# Fitting an antibody to a DUF5675 domain-containing protein

The antibody Fv studied here covers a patch of strands and loops on a bacterial DUF5675 domain-containing protein. The strands offer hydrophobic side chains beside an arginine, one neighbouring loop exposes its backbone around a proline, and another carries a cluster of positive charges.

Target: MTVHDFPRETLTLKRIRSGDDGVFGHLFRSKEQLGVTCEDPWNDNRRGKSCIPTGRYLCVPHSGTKYKGVWEVNGVPGRSAILIHAGYTIDDTQGCILVGQTFGYLSEKPAVLNSRLTLAKLKKLLPDQFILGIQDATNLKPSKE

Starting design: VH: DVQLQESGPSLVKPSQTLSLTCSVTGDSIIREAWSWIRKFPGNRLEYMGFVLGFGDAYYNPSLKSRISITRDTSKNQYYLDLNSVTTEDTATYYCANGNFDYWGQGTLVTVSA VL: DIVLTQSPATLSVTPGNSVSLSCRASQSVDDELHWYQQKSHESPRLLIKYATTLESGIPSRFSGSGSGTDFTLSINSVETEDFGMYFCQQSASINWTFGGGTKLEIK

Modelled complex:
Amino acid sequence: MTVHDFPRETLTLKRIRSGDDGVFGHLFRSKEQLGVTCEDPWNDNRRGKSCIPTGRYLCVPHSGTKYKGVWEVNGVPGRSAILIHAGYTIDDTQGCILVGQTFGYLSEKPAVLNSRLTLAKLKKLLPDQFILGIQDATNLKPSKE
Amino acid sequence: DVQLQESGPSLVKPSQTLSLTCSVTGDSIIREAWSWIRKFPGNRLEYMGFVLGFGDAYYNPSLKSRISITRDTSKNQYYLDLNSVTTEDTATYYCANGNFDYWGQGTLVTVSA
Amino acid sequence: DIVLTQSPATLSVTPGNSVSLSCRASQSVDDELHWYQQKSHESPRLLIKYATTLESGIPSRFSGSGSGTDFTLSINSVETEDFGMYFCQQSASINWTFGGGTKLEIK
């Protein structure tokens, strides 16, 4: 391991609201808000159904055919293929992080809006690799102690 | 190829701290979560917790008051500290990655006066 | 905690015969059930992930089935290297738990 491989950029995802229709947050670089986020409700890290645990994760470019120009969140225990990608509501993801410009509603569901535009802006602003720190400003219940 | 190897003392006295090291080769520890698991006499396995590559940790609630899992990225190692051990902590201790597809060889730690 | 109950505790088999090992969860774990083999004096080895997916490098005589609460590991035509302990493990709760194990031994 060399110091040249250590990522220098850190983003903060601050989860501020939690409900059955999603966990919503703000995405920051230092004090600058870059966007907003939507994730699945916390469901004990269960695959396909839960947002991921709080903590700091390495994000790298995702190489796949369905999602181009997105990041993968590495090192989520018990999970794989956790992406930062475009979408609007929890119906658009199975445990991934959706990005957008503002909060809103689609078909009576809470949503993030302008998701593709926001993802494109992030690709121009951010390096290929960065640290994503996920913080919980909501009162999410842990699984039984 | 990722390889993990546990190291540390094989005998610890009651009330002391059990300290183990897991050395990881073949990949950087910042890329995954890293776990400790133990197997008691009688073949019962217990998940102890994990540490993320950047230092955040989760602990089994049954151990939460006594356990610490940390890492050192410059050495590509992570560590287990279990405080206030008793003879009931006698077990074979394993390190493993977060998805349990790589395991160390295990190290038997006996807690005895 | 999600309790995993494995049965039988011990299974005696003549090499060449087929066996099935059971794991039952106290509540649904969806497909988040994984199987490990542990031979004497070795570390556990992942065999099956997500109930049915064979891990790379594991012989095709191993297979997994089930979802929800009832899961089975099957070994077709047991070979002498297959004797040892078999454990199930769930990842549906962040407090991961293991079953008590099944010892597969020669008859």

All structures and binding changes here reflect a model's computed view of each variant's interface, not measurements. Binder residues are marked VH or VL, and numbering is sequential along each chain.

At the start, VH CDR-H2 lies against target Gly55 to Leu58, VL faces the charged loop from target Asp44 to Lys49, and both chains meet the loop around target Pro77. Each step mutates the running best, and its mutations are kept only if predicted binding improves.

## Across the strands and the charged loop

Step 1. How does VH R31E + VL I94D affect the thermodynamic favourability of binding?

Prediction: It is about unchanged. VH Glu31 keeps the backbone hydrogen bond to target Gly75 and adds a bond to target Asn74, while VH Tyr58 and Gly98 gain bonds to target Thr54 and Gly78, respectively. However, VL positions 93 and 94 lose their bonds to target Asp44, so gains and losses may cancel.

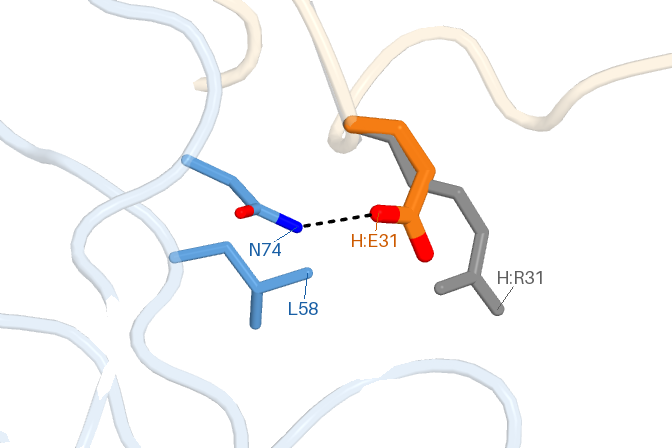
VH R31E near target Leu58 and Asn74, with the old side chain gray, the new one orange and target residues blue. In every panel, a dashed line is a polar contact in that particular model; some don't hold up in repeat predictions, and the text doesn't count them.

Step 2. Should I expect VH R31M + VH D56Q to leave binding intact, or change it?

Prediction: Change it, for the worse. VH Met31 trades the backbone bond with target Gly75 for contact with target Leu58. VH Gln56 loses both the salt bridge and the hydrogen bond that aspartate makes with target Arg56. The new hydrophobic contact apparently cannot repay these polar losses.

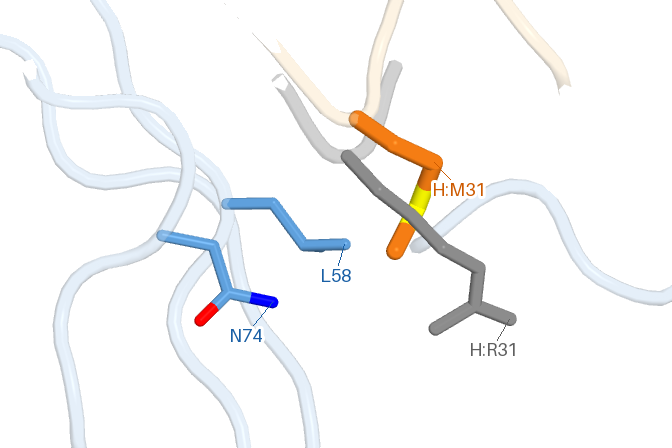
VH R31M near target Leu58 and Asn74.

Step 3. Is VH G55M + VL A92D affinity-enhancing, affinity-reducing or affinity-neutral?

Prediction: Strongly affinity-reducing. In the running best, VH Gly55 only grazes target Arg56, while VL Ala92 rests against target Arg46 and bonds to it through its own backbone. An aspartate near an arginine sounds attractive, but the variant cannot be placed reliably, so its contacts offer no explanation.

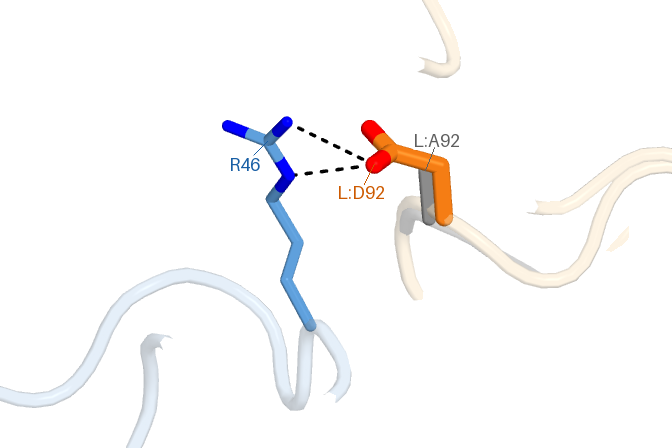
VL A92D with target Arg46.

Step 4. Is there any binding benefit from VH F54K + VL Y50L?

Prediction: None. The pair is a large liability and leaves the binding geometry uncertain. VH Phe54 nestles among target Pro7, Arg56, Tyr57, Leu58 and Ile131, where lysine would bring a positive charge to a largely hydrophobic site beside an arginine. VL Tyr50 lies against target Arg47 and hydrogen-bonds to the backbone of target Gly78, which a leucine side chain cannot do. Either loss could matter.

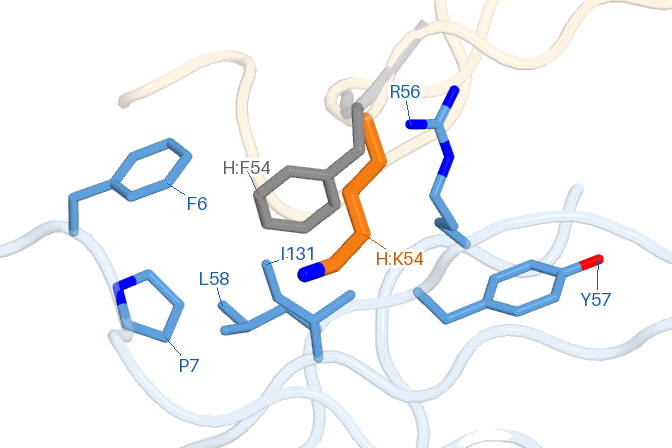
VH F54K, overlaid on the earlier design's pose, with target Phe6, Pro7, Arg56, Tyr57, Leu58 and Ile131.

## Around the proline loop

Step 5. Is the VH E32N + VL W96L variant a stronger or weaker binder than the running best?

Prediction: Stronger, and it becomes the running best. VH Asn32 only brushes target Gly75, as the glutamate does. VL Leu96 gives up tryptophan's packing against target Pro77 and Gly78. A charge and a bulky ring disappear together, but the contacts do not explain the gain.

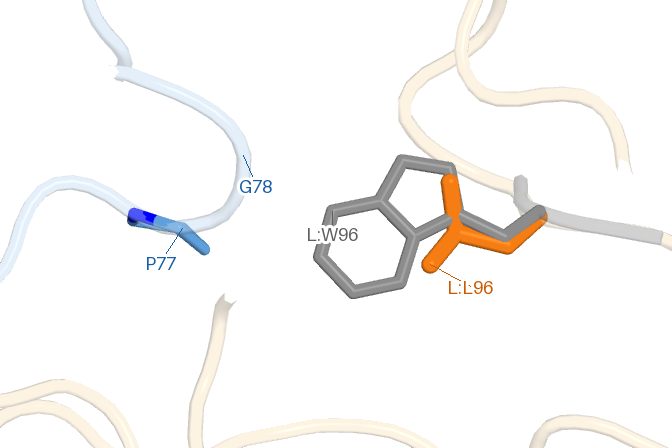
VL W96L with target Pro77 and Gly78.

Step 6. What does VH A33S + VH A57T do to the favourability of binding?

Prediction: It stays about the same, so neither mutation is kept. VH Ser33 preserves alanine's contact with target Pro77 and adds a hydrogen bond to the backbone of target Gly75. VH position 57 makes no lasting contact either way. A new hydrogen bond need not pay, perhaps because its partners must first give up water.

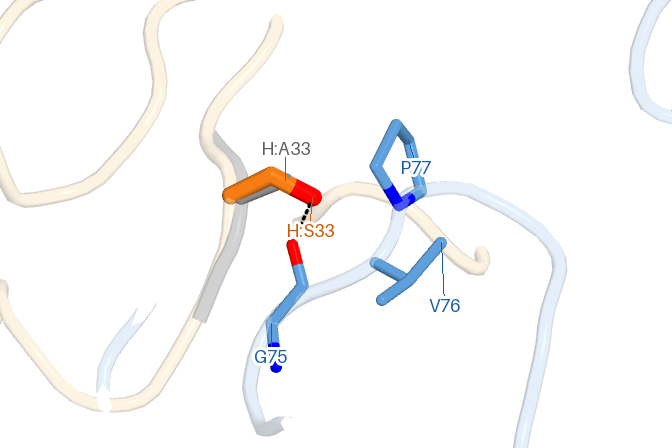
VH A33S beside target Gly75, Val76 and Pro77.

Step 7. Should I expect VH R31V + VH N99L to preserve binding, or alter it?

Prediction: Alter it, for the worse. VH Val31 retains the backbone bond to target Gly75. VH Leu99 still touches target Gly78 but loses asparagine's hydrogen bonds to the backbone of target Gly78 and Arg79. Exposed backbone suits a polar partner, making this the likelier cause, though the mutations are not separated.

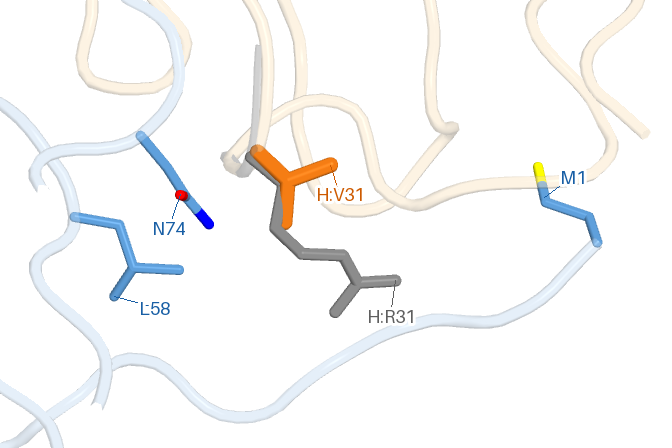
VH R31V near target Met1, Leu58 and Asn74.

Step 8. Does VH R31H + VH A33N count as affinity-enhancing, affinity-reducing or affinity-neutral?

Prediction: Affinity-reducing, by a wide margin. VH His31 loses the backbone bond to target Gly75, although VH Asn33 bonds to that residue and still meets target Pro77. Farther away, VH Asn99 loses its bond to target Gly78, and VL Ala92 lets go of target Arg46. Such scattered losses suggest that the Fv sits differently.

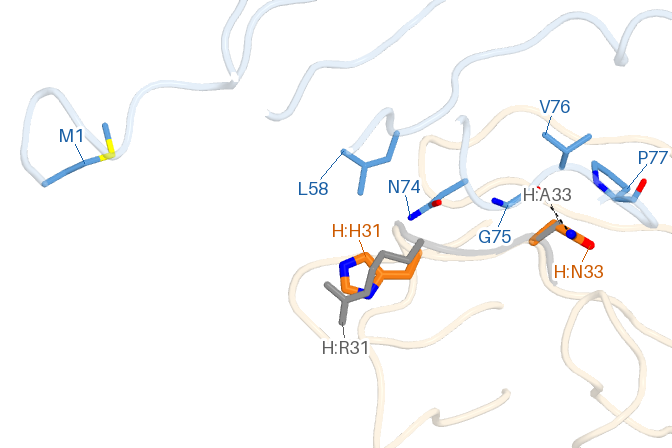
VH R31H + VH A33N with target Met1, Leu58 and Asn74 to Pro77.

## The strand edge and the flanking loops

Step 9. Does VH I30T + VH L52I bring any binding benefit?

Prediction: None. It is a severe liability, and no dependable bound arrangement emerges. In the running best, VH Ile30 touches target Leu58, and VH Leu52 fits against target Gly55, Tyr57 and Pro77. Threonine is smaller and more polar than isoleucine, while isoleucine branches closer to the backbone than leucine. Either change might spoil the fit.

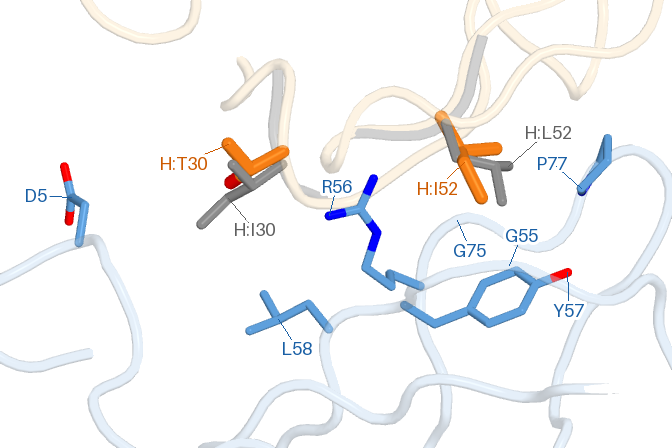
VH I30T + VH L52I, overlaid on the earlier design's pose, near target Gly55, Tyr57, Leu58 and Pro77.

Step 10. Does the VH Y58W + VL D30E variant bind more strongly or more weakly than the running best?

Prediction: Neither, it is about on par. VL Glu30 keeps the salt bridges to target Arg46 and Lys49 and adds packing against the lysine, suggesting that either acid serves here. Neither aromatic residue at VH position 58 steadily engages the target.

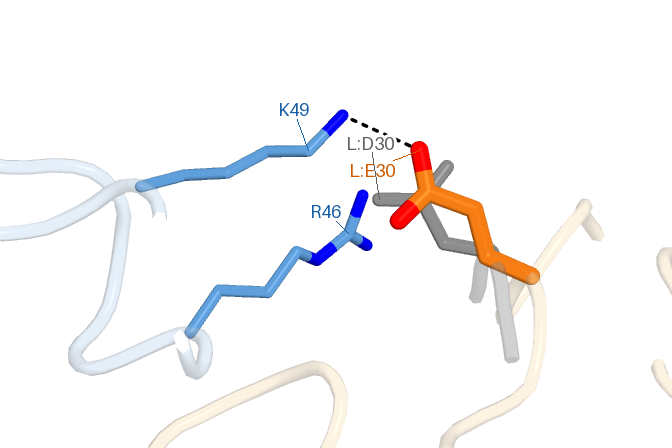
VL D30E with target Arg46 and Lys49.

Step 11. How does the favourability of binding respond to VH G98K + VL A92L?

Prediction: It goes down. VH Lys98 keeps glycine's backbone bond to target Gly78 and adds contacts with target Gly75 and Arg79. VL Leu92 still touches target Arg46 but no longer bonds to it. VL Ser28 also loses its bond to that arginine, and VL Asp30 its salt bridge to target Lys49. A looser hold on the charged loop plausibly outweighs the gains.

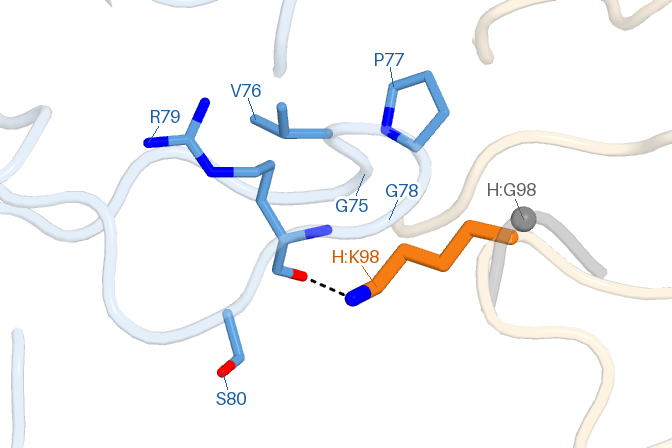
VH G98K beside target Gly75 to Ser80.

Step 12. Should I expect binding to stay intact or change with VH I30V + VL D31K?

Prediction: It stays roughly intact. The shorter VH Val30 scarcely reaches target Leu58, and VL Lys31 loses aspartate's salt bridge to target Arg47. Meanwhile, VL Glu32 switches from bonding that arginine's backbone to pairing with its charge, which may cushion the loss.

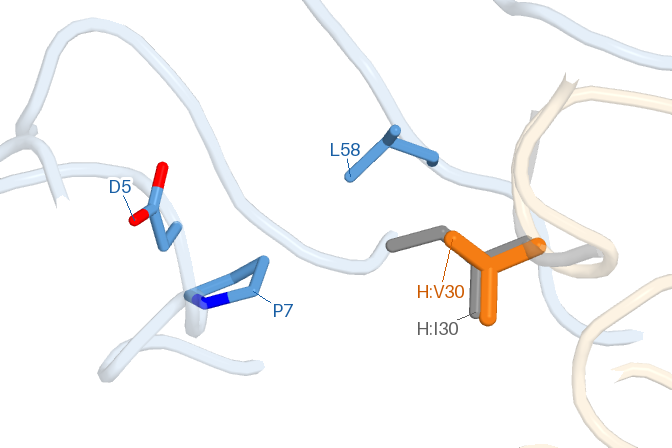
VH I30V with target Asp5, Pro7 and Leu58.

## The arginines and the nearby backbone

Step 13. Which describes VH L52N + VH D56E: affinity-enhancing, affinity-reducing or affinity-neutral?

Prediction: Sharply affinity-reducing. Asparagine puts a polar amide where VH Leu52 meets target Tyr57 and Pro77. Glutamate keeps the charge of VH Asp56 but may be too long to engage both the backbone and side chain of target Arg56. Both explanations are tentative, since the variant's placement is unresolved.

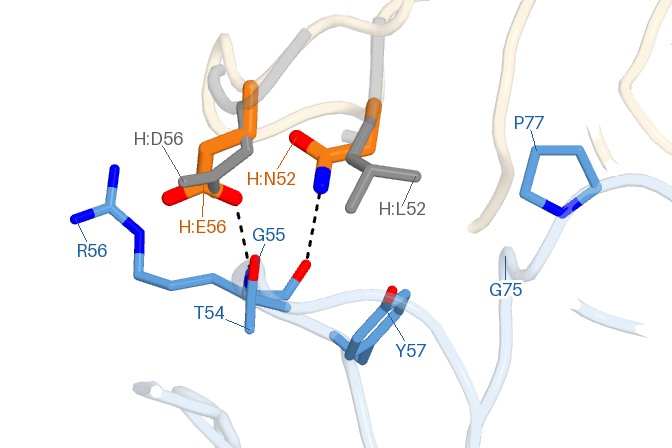
VH L52N + VH D56E near target Gly55, Arg56, Tyr57 and Pro77.

Step 14. Does binding gain anything from VH D56L + VH G98I?

Prediction: Nothing. The cost is large, and the modelled complex is too uncertain to read. Leucine cannot reproduce the salt bridge from VH Asp56 to target Arg56. Isoleucine might disturb the backbone bond from VH Gly98 to target Gly78, although lysine preserves that bond in step 11.

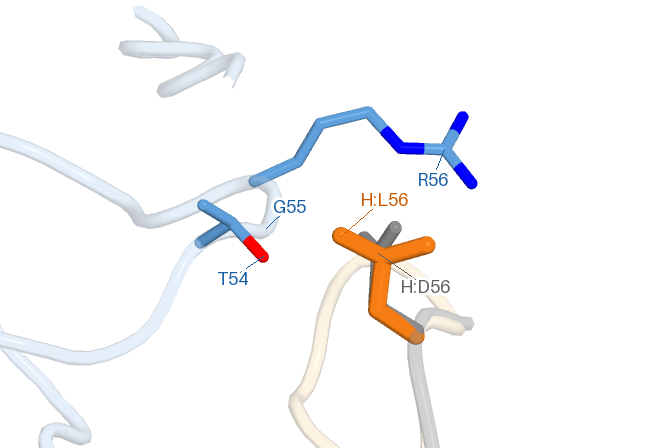
VH D56L, overlaid on the earlier design's pose, with target Thr54, Gly55 and Arg56.

Step 15. Is the VH A33S + VL E32G variant a stronger or weaker binder than the running best?

Prediction: Stronger, and both mutations are kept. VH Ser33 again adds a bond to the backbone of target Gly75 while staying against target Pro77. VL Gly32 gives up glutamate's packing and hydrogen bond with target Arg47. The same serine brings no net gain in step 6, which hints at a role for VL E32G or the combination, but the contacts do not show why.

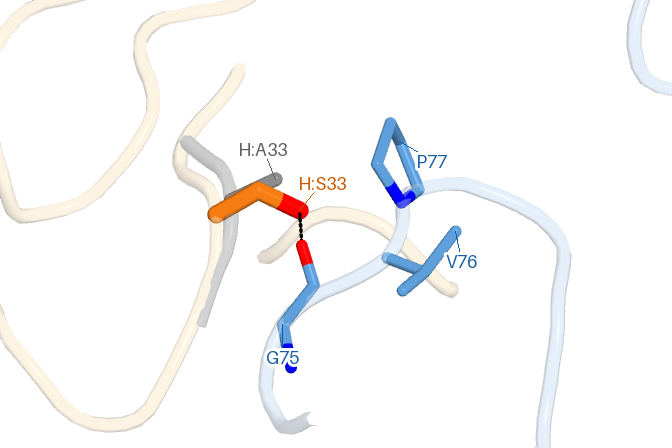
VH A33S with target Gly75, Val76 and Pro77.

## The whole interface

The best design overall comes from step 15. It carries VH E32N + VH A33S + VL E32G + VL W96L and is predicted to bind far better than the start.

Final design: VH: DVQLQESGPSLVKPSQTLSLTCSVTGDSIIRNSWSWIRKFPGNRLEYMGFVLGFGDAYYNPSLKSRISITRDTSKNQYYLDLNSVTTEDTATYYCANGNFDYWGQGTLVTVSA VL: DIVLTQSPATLSVTPGNSVSLSCRASQSVDDGLHWYQQKSHESPRLLIKYATTLESGIPSRFSGSGSGTDFTLSINSVETEDFGMYFCQQSASINLTFGGGTKLEIK

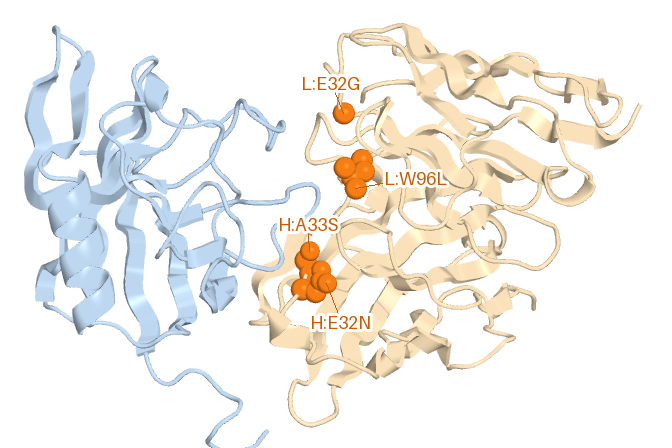
The final complex, with the target pale blue, the binder pale orange and side chains that differ from the start as orange spheres.

Because every step pairs two mutations, preferences at single positions remain inferences. On the strands, the predictions favour an aromatic VH Phe54 against target Tyr57, Leu58 and Ile131, a hydrophobic VH Leu52 beside it, and a short, acidic VH Asp56 for target Arg56.

Along the proline loop, they favour compact polar side chains that bond to target backbone: VH Ser33 for target Gly75, and VH Asn99 for target Gly78 and Arg79. The rings of VH Phe50 and VL Tyr50 meet target Pro77 and Arg47, respectively. At the charged loop, the favoured design offers an acid at VL position 30 to target Arg46 and Lys49, a small VL Ala92 to target Arg46, and the backbone of VL Ile94 to target Asp44. The salt bridge from VL Asp31 appears dispensable, at least while VL Glu32 can stand in.

The predictions also favour smaller, uncharged residues at VH position 32 and VL positions 32 and 96, even at the price of contacts. They argue against replacing VH Leu52, Phe54 or Asp56, enlarging VH Gly98 or VL Ala92, and making VH position 99 hydrophobic.